A tryptophan sits on one helix of our target, the SpoIIAA-like protein from Mariprofundus. Around its broad ring, helices and strands form a site that mixes oily and polar side chains. Our binder is a nanobody.

Target: MSIELEFKSNGVIIWHSGVVTGEDLILANKDVYSYKYDEGLLFQLADLSDVEDFDVSSNDMATLAAMDKQFIKGIKQFGCTVAPTDVLFGASRQWSAQAQKDGFDSHVVRSMDEAIAWFKSKGITVTLENKLDE

Starting nanobody: QVQLVESGGGSVQPGGSLRLSCVVSGYTPSIDGMGWFRQVPGKGLEWVSGIDTGDGTAYYADSVKGRFTISQDNAKNTVYLQMNSLKPEDTAMYYCAAAFFLVILQLFIFYWGKGTQVTVSS

The two are predicted to dock like this:
């Protein structure tokens, strides 16, 4: 399993690990879109700490882009990515800057604790089920 | 499948310049950015520079800021990395990458070229 979803009433935490495939991403996107958020989908928090590589075809990428376009129009939400490695962090800075041009409030940090603090500064509470003392 | 071919590598003395090119071909329905990474033998990949292919905004790693310039020519589907004031520590295999960004999962995906060698000998 390369993707685990931790659903909340107001958002989702996305745990990526190992080799992340296009099929896994498509299935995860479907689950994110189909989940019933009691407070609405206000945040997405992706943790890339355990990612080793990506194996995503151009066809899978086109499918994912179409899903994002269908879902994200007219949605206000906050996004954060945990990218502890220099490669992921550098690329994530470019990603965050480009997302902000599209009107999404997005941020990149090196640790989960930093992500939770950033969301709190935006008025969004994010709680980890098994990591409350971290 | 997206295909990327780098060229323009070579050997130069410290203080010299090189211009790398990356030609993009194949299926490219929504490339969000292009970038350059480098790898010194026995070390991990290092992100060097990126460009927003939509509006041309450039991004740089601190280690190359002020010395390297990324640019694009959309008519030729080509991205360039102008590398000035080269240092021995810039010696690496340089890889071009195409970036696709996903908002809903807060994720980005890279497709990679085969690389072009840059050697700065002192």
């Amino acid at each position: 399993m390369s993707i685990e979803l931790e659903f909340k009433s107001n958002g989702v935490i996305i745990w990526h690990s190992g080799v992340v495939t296009g099929e896994d991403l498509i299935l995860a996107n479907k689950d994110v879109y189909s989940y019933k958020y009691d407070e609405g989908l206000l945040f997405q928090l992706a943790d890339l700490s355990d990612v080793e590589d990506f194996d995503v075809s151009s066809n899978d990428m086109a499918t994912l882009a179409a899903m994002d376009k269908q879902f994200i129009k007219g949605i206000k939400q906050f996004g954060c990515t945990v990218a502890p490695t220099d490669v992921l962090f550098g690329a994530s800075r470019q990603w965050s800057a480009q997302a902000q041009k599209d009107g999404f409030d997005s941020h990149v940090v090196r640790s989960m604790d930093e992500a939770i603090a950033w969301f709190k500064s935006k008025g969004i509470t994010v709680t980890l089920e098994n990591k409350l003392d971290e | 499948q997206v295909q990327l071919v780098e060229s323009g590598g070579g050997s130069v003395q410290p203080g010299g310049s090189l211009r790398l090119s990356c030609v993009v071909s194949g299926y490219t329905p929504s490339i969000d950015g292009m970038g350059w990474f480098r790898q010194v033998p026995g070390k991990g990949l290092e992100w060097v520079s990126g460009i927003d292919t939509g509006d041309g905004t450039a991004y740089y790693a601190d280690s190359v800021k002020g010395r390297f310039t990324i640019s694009q020519d959309n008519a030729k589907n080509t991205v360039y990395l102008q590398m000035n004031s080269l240092k021995p520590e810039d010696t690496a295999m340089y890889y071009c990458a195409a970036a696709f960004f996903l908002v809903i999962l807060q994720l980005f995906i890279f497709y990679w070229g085969k690389g072009t060698q840059v050697t700065v000998s002192s």

Every complex here is a computed model, and every binding outcome is a prediction rather than a measurement. Residues are numbered sequentially along each chain, not by an antibody scheme, and all swaps are in the binder.

## Trial 1: Positions 100, 103 and 109

Problem: In CDR3, we swap Phe100 to Ala, Val103 to Thr and Ile109 to Arg. Phe100 touches target Met61; Val103 meets target Asp68, Ile72, Trp95 and Phe104; Ile109 meets target Phe54, Val56 and Met61. Does binding improve over the start?

Solution: No, predicted binding declines, and we keep the start. No reliable pose emerges. Losing oily surface probably hurts, but we cannot blame any one swap.

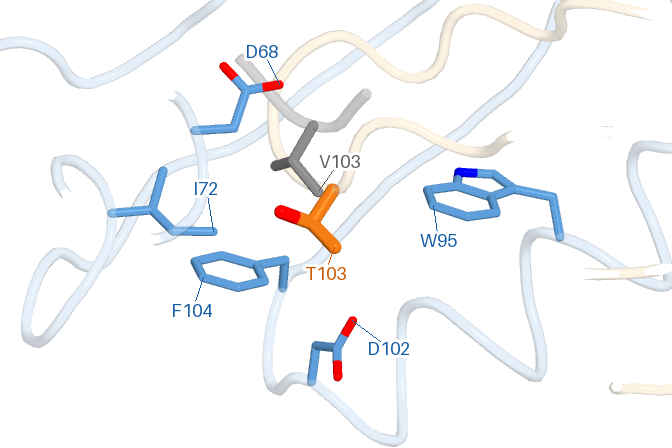
Val103 to Thr near target Asp68, Ile72, Trp95 and Phe104, with the old side chain gray, the new one orange and target residues blue. Only one of the repeated predictions is pictured each time, with dashes for its possible hydrogen bonds; a bond that most other predictions lack is treated as absent in the text.

## Trial 2: Positions 99, 101 and 106

Problem: Again in CDR3, we swap Ala99 to Leu, Phe101 to Met and Gln106 to Met. Ala99 has no steady partner, Phe101 touches target Trp95 and Gln98, and Gln106 meets target Gln44, Gly79 and Thr81. Does the grip weaken or strengthen?

Solution: The modelled grip strengthens, and all three carry forward. Leu99 reaches target Gln94, Met101 adds target Ala99, and Met106 adds target Ala46, Cys80 and Trp95. Together they seem to fill the site better.

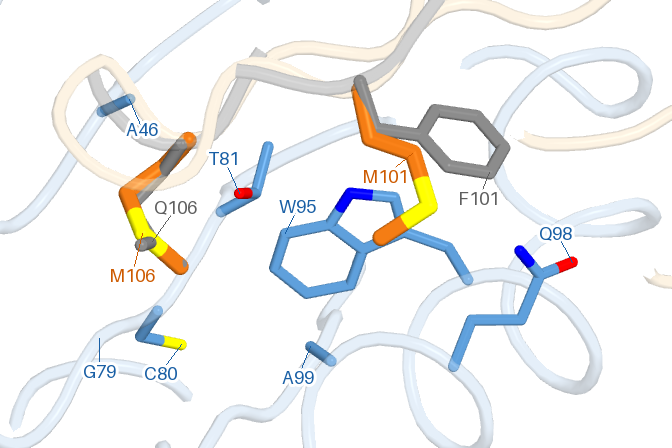
Gln106 to Met and Phe101 to Met, with target Ala46, Cys80, Trp95 and Gln98.

## Trial 3: Position 30

Problem: We swap Ser30 to Gly in CDR1, where serine makes no lasting target contact. Which binds more tightly, this variant or the running best?

Solution: Neither; the predictions look equivalent, and serine stays. Glycine also finds no partner, which may explain the tie.

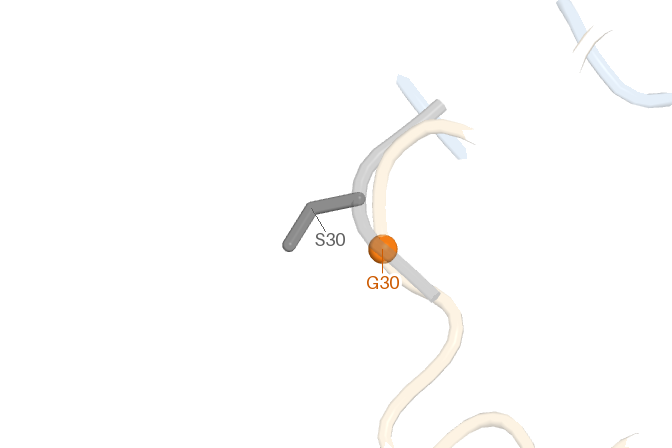
Ser30 to Gly, with no target residue close enough to draw.

## Trial 4: Position 59

Problem: CDR2's Tyr59 rests against target Gln94 and Ala97. True or false: swapping Tyr59 to Leu boosts affinity?

Solution: True, predicted affinity rises, and we keep leucine. It touches only Gln94, which gains hydrogen bonds to binder Met34 and Trp47, although some contacts elsewhere disappear. Perhaps the smaller side chain lets its neighbours settle against this helix.

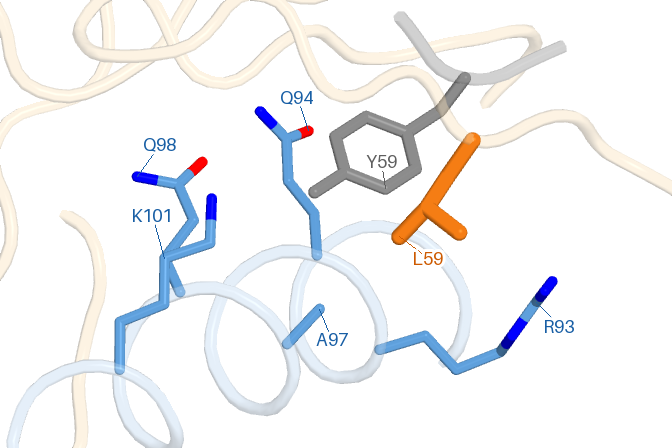
Tyr59 to Leu, with target Arg93, Gln94 and Ala97.

## Trial 5: Positions 55, 105 and 107

Problem: We swap Asp55 to Glu in CDR2, with Leu105 to Phe and Leu107 to Phe in CDR3. Asp55 forms a salt bridge with target Lys101, and both leucines contact target His16 and Leu25, among others. Does this improve or worsen binding?

Solution: It greatly worsens predicted binding, so none is kept. Glu55 loses the salt bridge, and Phe105 loses backbone hydrogen bonds to target His16 and Gln44. Both rings still touch Leu25. The longer acid, the bulkier rings or both could be responsible.

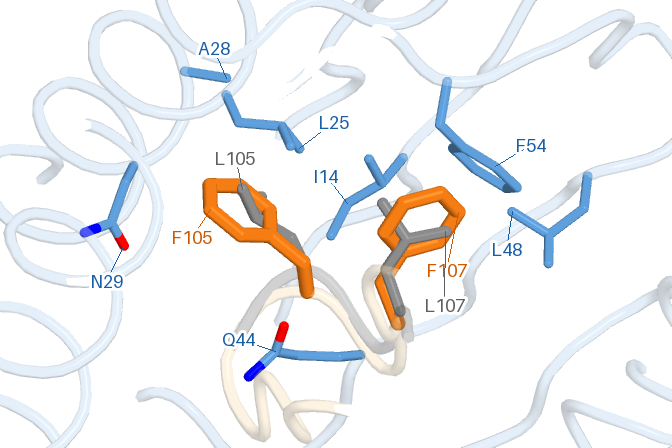
Leu105 to Phe and Leu107 to Phe, with target Ile14, Leu25, Asn29 and Phe54.

## Trial 6: Position 108

Problem: CDR3's Phe108 lies against target Gln94 and Trp95. How does swapping Phe108 to Leu alter the interaction?

Solution: The computed interaction is diminished, and phenylalanine stays. Leucine touches target Ala91 and Trp95, but probably covers this helix less well than a flat ring.

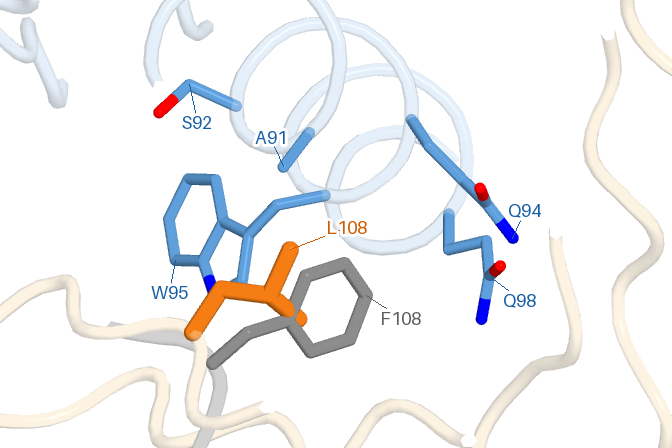
Phe108 to Leu, with target Ala91, Gln94 and Trp95.

## Trial 7: Position 102

Problem: We swap Leu102 to Arg in CDR3. The leucine nestles among target Leu25, Met61, Leu64 and Asp68. Does binding improve over the running best?

Solution: No, predicted binding declines, so leucine remains. Arginine forms a salt bridge with Asp68 but leaves the three oily partners, and binder Val103 and Ile104 lose their backbone hydrogen bonds to that aspartate. One charge pair apparently cannot repay those losses.

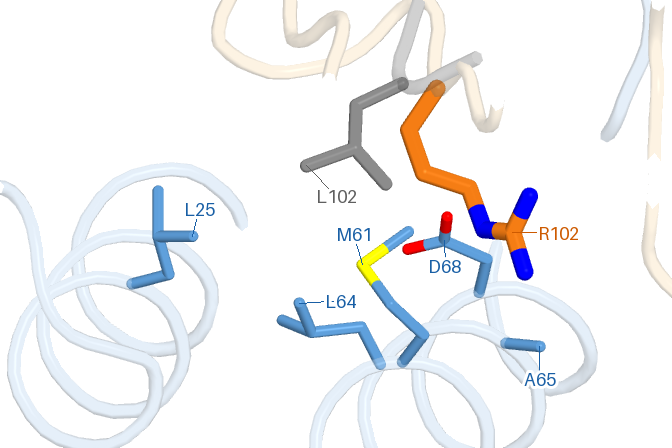
Leu102 to Arg, with target Leu25, Met61, Leu64 and Asp68.

## Trial 8: Position 110

Problem: CDR3's Phe110 leans on target Ala91. Does swapping Phe110 to Ile weaken or strengthen the grip?

Solution: It strengthens the predicted grip and joins the running best. Isoleucine contacts target Phe54 instead, while binder Leu99 picks up Ala91. The branched side chain may fit better against that aromatic ring.

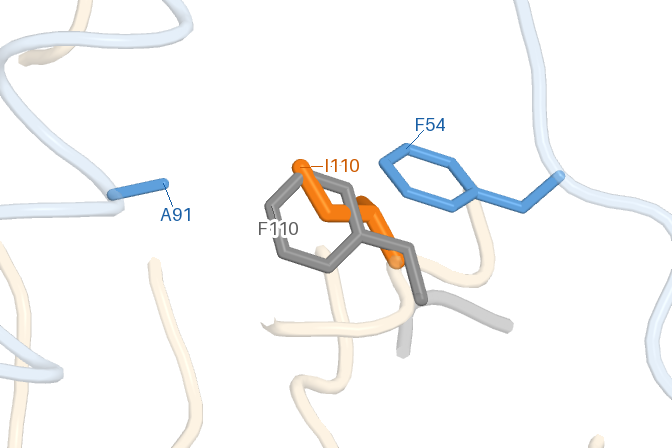
Phe110 to Ile, with target Phe54 and Ala91.

## Trial 9: Positions 52, 101 and 106

Problem: We swap Asp52 to Tyr, Met101 to Phe and Met106 to Asn. CDR2's Asp52 touches target Gln98 and pairs with Lys101. Both methionines touch target Trp95, and Met106 also reaches the strands. Which binds more tightly, variant or running best?

Solution: The running best does, by a wide predicted margin, and it stays. Tyr52 loses the salt bridge, while Phe101 keeps methionine's partners. Asn106 makes hydrogen bonds but gives up target Gly79 and Phe104. Lost charge and lost oily packing are both plausible causes.

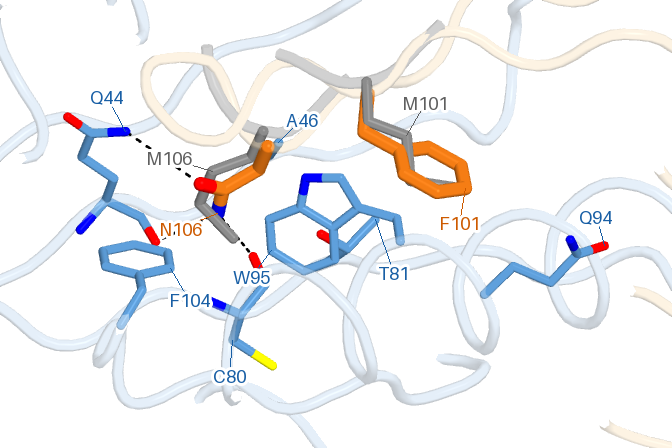
Met106 to Asn and Met101 to Phe, with target Gln44, Cys80, Trp95 and Phe104.

## Trial 10: Position 34

Problem: CDR1's Met34 makes a backbone hydrogen bond to target Gln94. True or false: swapping Met34 to Val raises affinity?

Solution: True, computed affinity goes up, and valine carries forward. The same bond persists, so direct contacts do not explain the gain. It may be indirect: target Asp86 gains a backbone hydrogen bond with binder Trp47 and no longer sits near the like charge of binder Glu46.

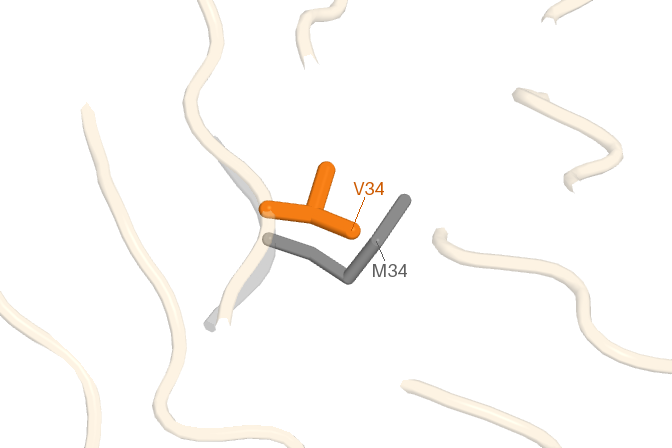
Met34 to Val, with no target residue near enough to show.

## Trial 11: Position 99

Problem: CDR3's Leu99 presses against target Gln94. Does swapping Leu99 to Val improve or worsen binding?

Solution: It sharply worsens modelled binding, and leucine stays. Valine makes no steady contact, and binder Trp47 loses its hydrogen bonds to target Asp86 and Gln94. Valine seems too short to span the gap.

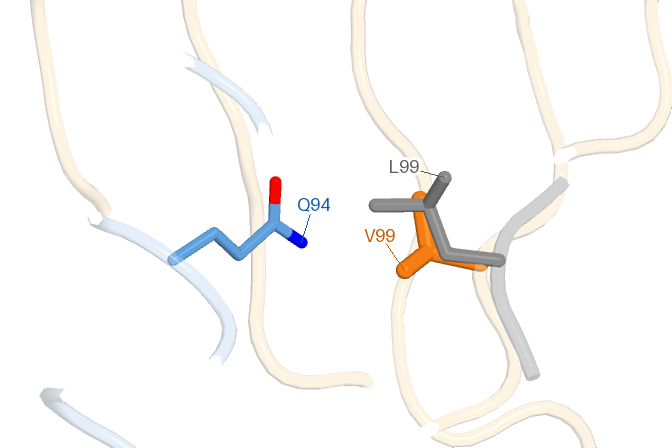
Leu99 to Val, with target Gln94.

## Trial 12: Positions 100, 101 and 106

Problem: We swap Phe100 to Leu, Met101 to Arg and Met106 to Phe. Phe100 touches target Met61; Met101 meets target Gln94, Trp95 and Gln98; Met106 lies between Trp95 and the target's strands. How does the interaction change?

Solution: The predicted interaction is greatly diminished, and we keep none. Without a dependable pose, we can only suspect a buried charge at 101 or crowding at 106.

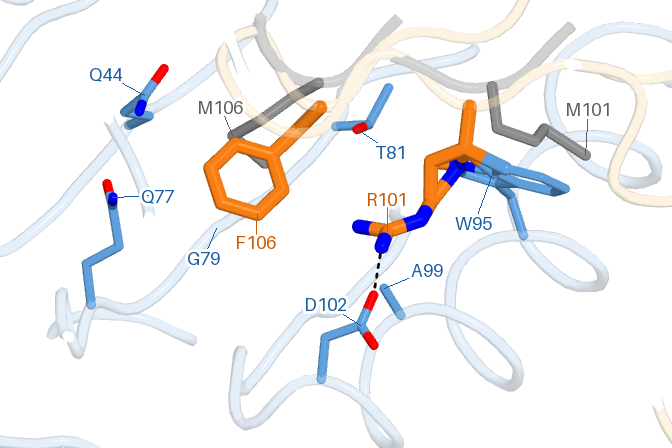
Met106 to Phe and Met101 to Arg, with target Gln44, Gly79, Trp95 and Ala99.

## Trial 13: Positions 52, 106 and 107

Problem: We swap Asp52 to Tyr, Met106 to Phe and Leu107 to Ala. Asp52 pairs with target Lys101, Met106 lines the target's strands, and Leu107 touches target His16, Val20, Leu25 and Leu48. Does binding improve?

Solution: No, predicted binding falls steeply, and the running best stands. The binder cannot be placed with confidence. A lost charge, added bulk and a new cavity might each contribute.

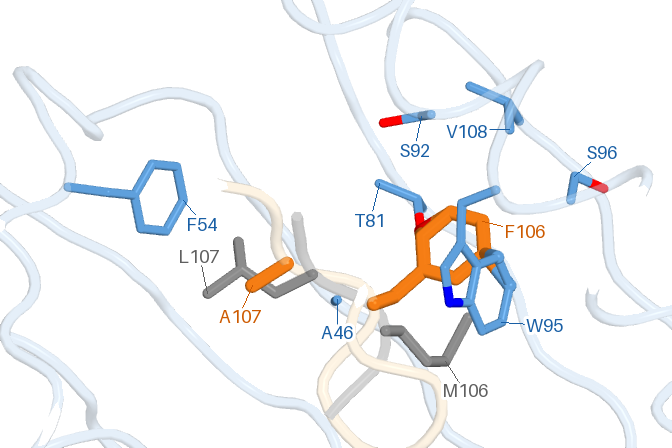
Met106 to Phe and Leu107 to Ala, with target Ala46, Phe54, Thr81 and Trp95.

## Trial 14: Position 35

Problem: CDR1's Gly35 only grazes target Gln94. Does swapping Gly35 to His weaken or strengthen the grip?

Solution: It greatly weakens the predicted grip, so glycine stays. No trustworthy pose shows why, but there may be no room for a ring.

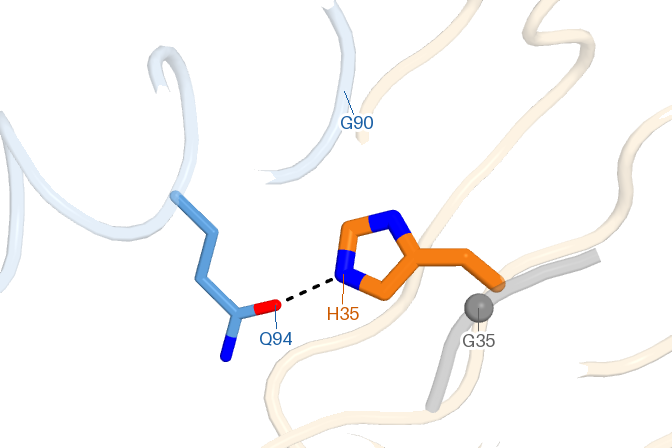
Gly35 to His, with target Gly90 and Gln94.

## Trial 15: Position 35 again

Problem: Now we swap Gly35 to Leu, at that same faint contact with target Gln94. Which binds more tightly, variant or running best?

Solution: The running best is predicted to, and we retain it. Leucine gains packing against target Ala91 and Gln94, but binder Val34 and Trp47 lose their hydrogen bonds to Gln94. Glycine probably permits a close approach that both larger residues obstruct.

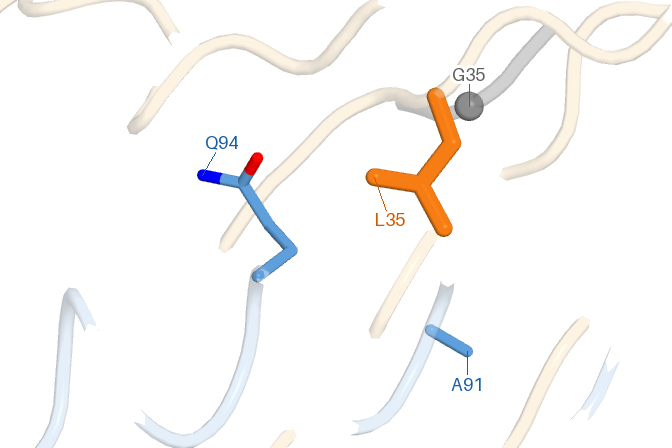
Gly35 to Leu, with target Ala91 and Gln94.

## Trial 16: Position 101

Problem: CDR3's Met101 stretches along target Gln94, Trp95 and Gln98. True or false: swapping Met101 to Ser boosts affinity?

Solution: False; expected affinity drops sharply, and methionine remains. Serine hardly reaches Trp95 and Gln98, and is probably too small and polar to cover them.

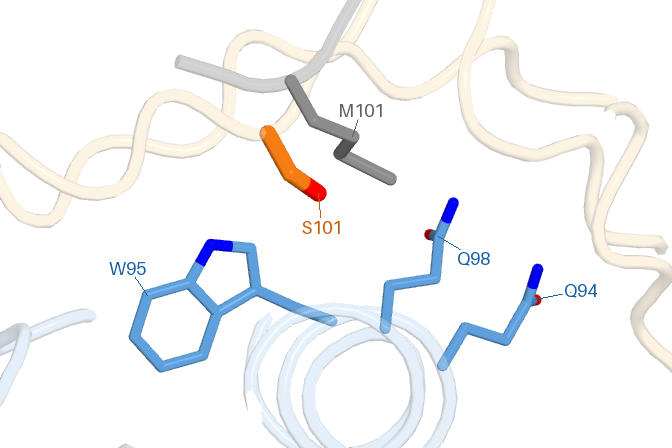
Met101 to Ser, with target Gln94, Trp95 and Gln98.

## Trial 17: Position 99 again

Problem: We swap Leu99 to Ala, restoring the starting residue where leucine touches target Gln94. Does this improve or worsen binding?

Solution: It greatly worsens predicted binding, and leucine stays. There is no reliable pose to inspect, but alanine and valine together suggest that this position needs leucine's reach.

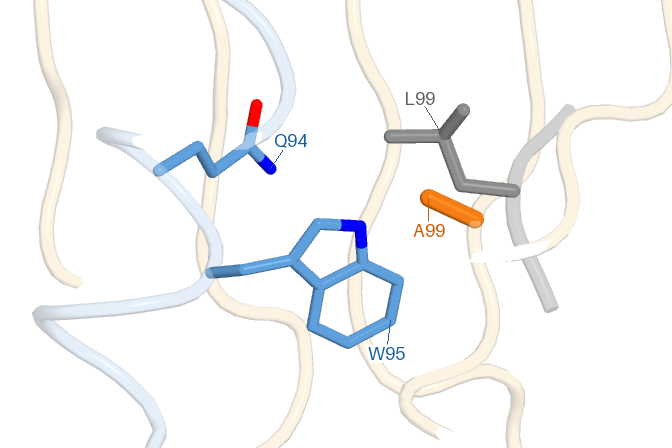
Leu99 to Ala, with target Gln94 and Trp95.

## What does this target want?

The overall best design is predicted to bind far better than the start, and its modelled interface is confident. It carries Met34 to Val, Tyr59 to Leu, Ala99 to Leu, Phe101 to Met, Gln106 to Met and Phe110 to Ile.

Final nanobody: QVQLVESGGGSVQPGGSLRLSCVVSGYTPSIDGVGWFRQVPGKGLEWVSGIDTGDGTALYADSVKGRFTISQDNAKNTVYLQMNSLKPEDTAMYYCAALFMLVILMLFIIYWGKGTQVTVSS

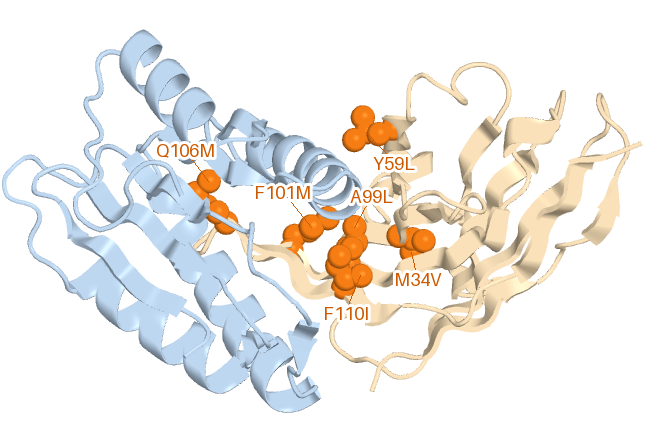
The final complex, with the target pale blue, the binder pale orange and side chains that differ from the start as orange spheres.

The predictions favor an oily CDR3 fitted around target Trp95. On the binder, that means leucine's reach at 99, a long nonpolar side chain at 101, leucine at 102, a ring at 108 and isoleucine at 110. Met106 and the leucines at 105 and 107 also appear well suited, as do the Asp52 and Asp55 salt bridges to target Lys101, though that evidence comes only from combined swaps.

Beside target Gln94, the models favor a close approach, with Val34, Gly35 and Leu59 on the binder. They argue against adding bulk at 35, shortening 99 or 101, and trading oily packing for a charge at 102.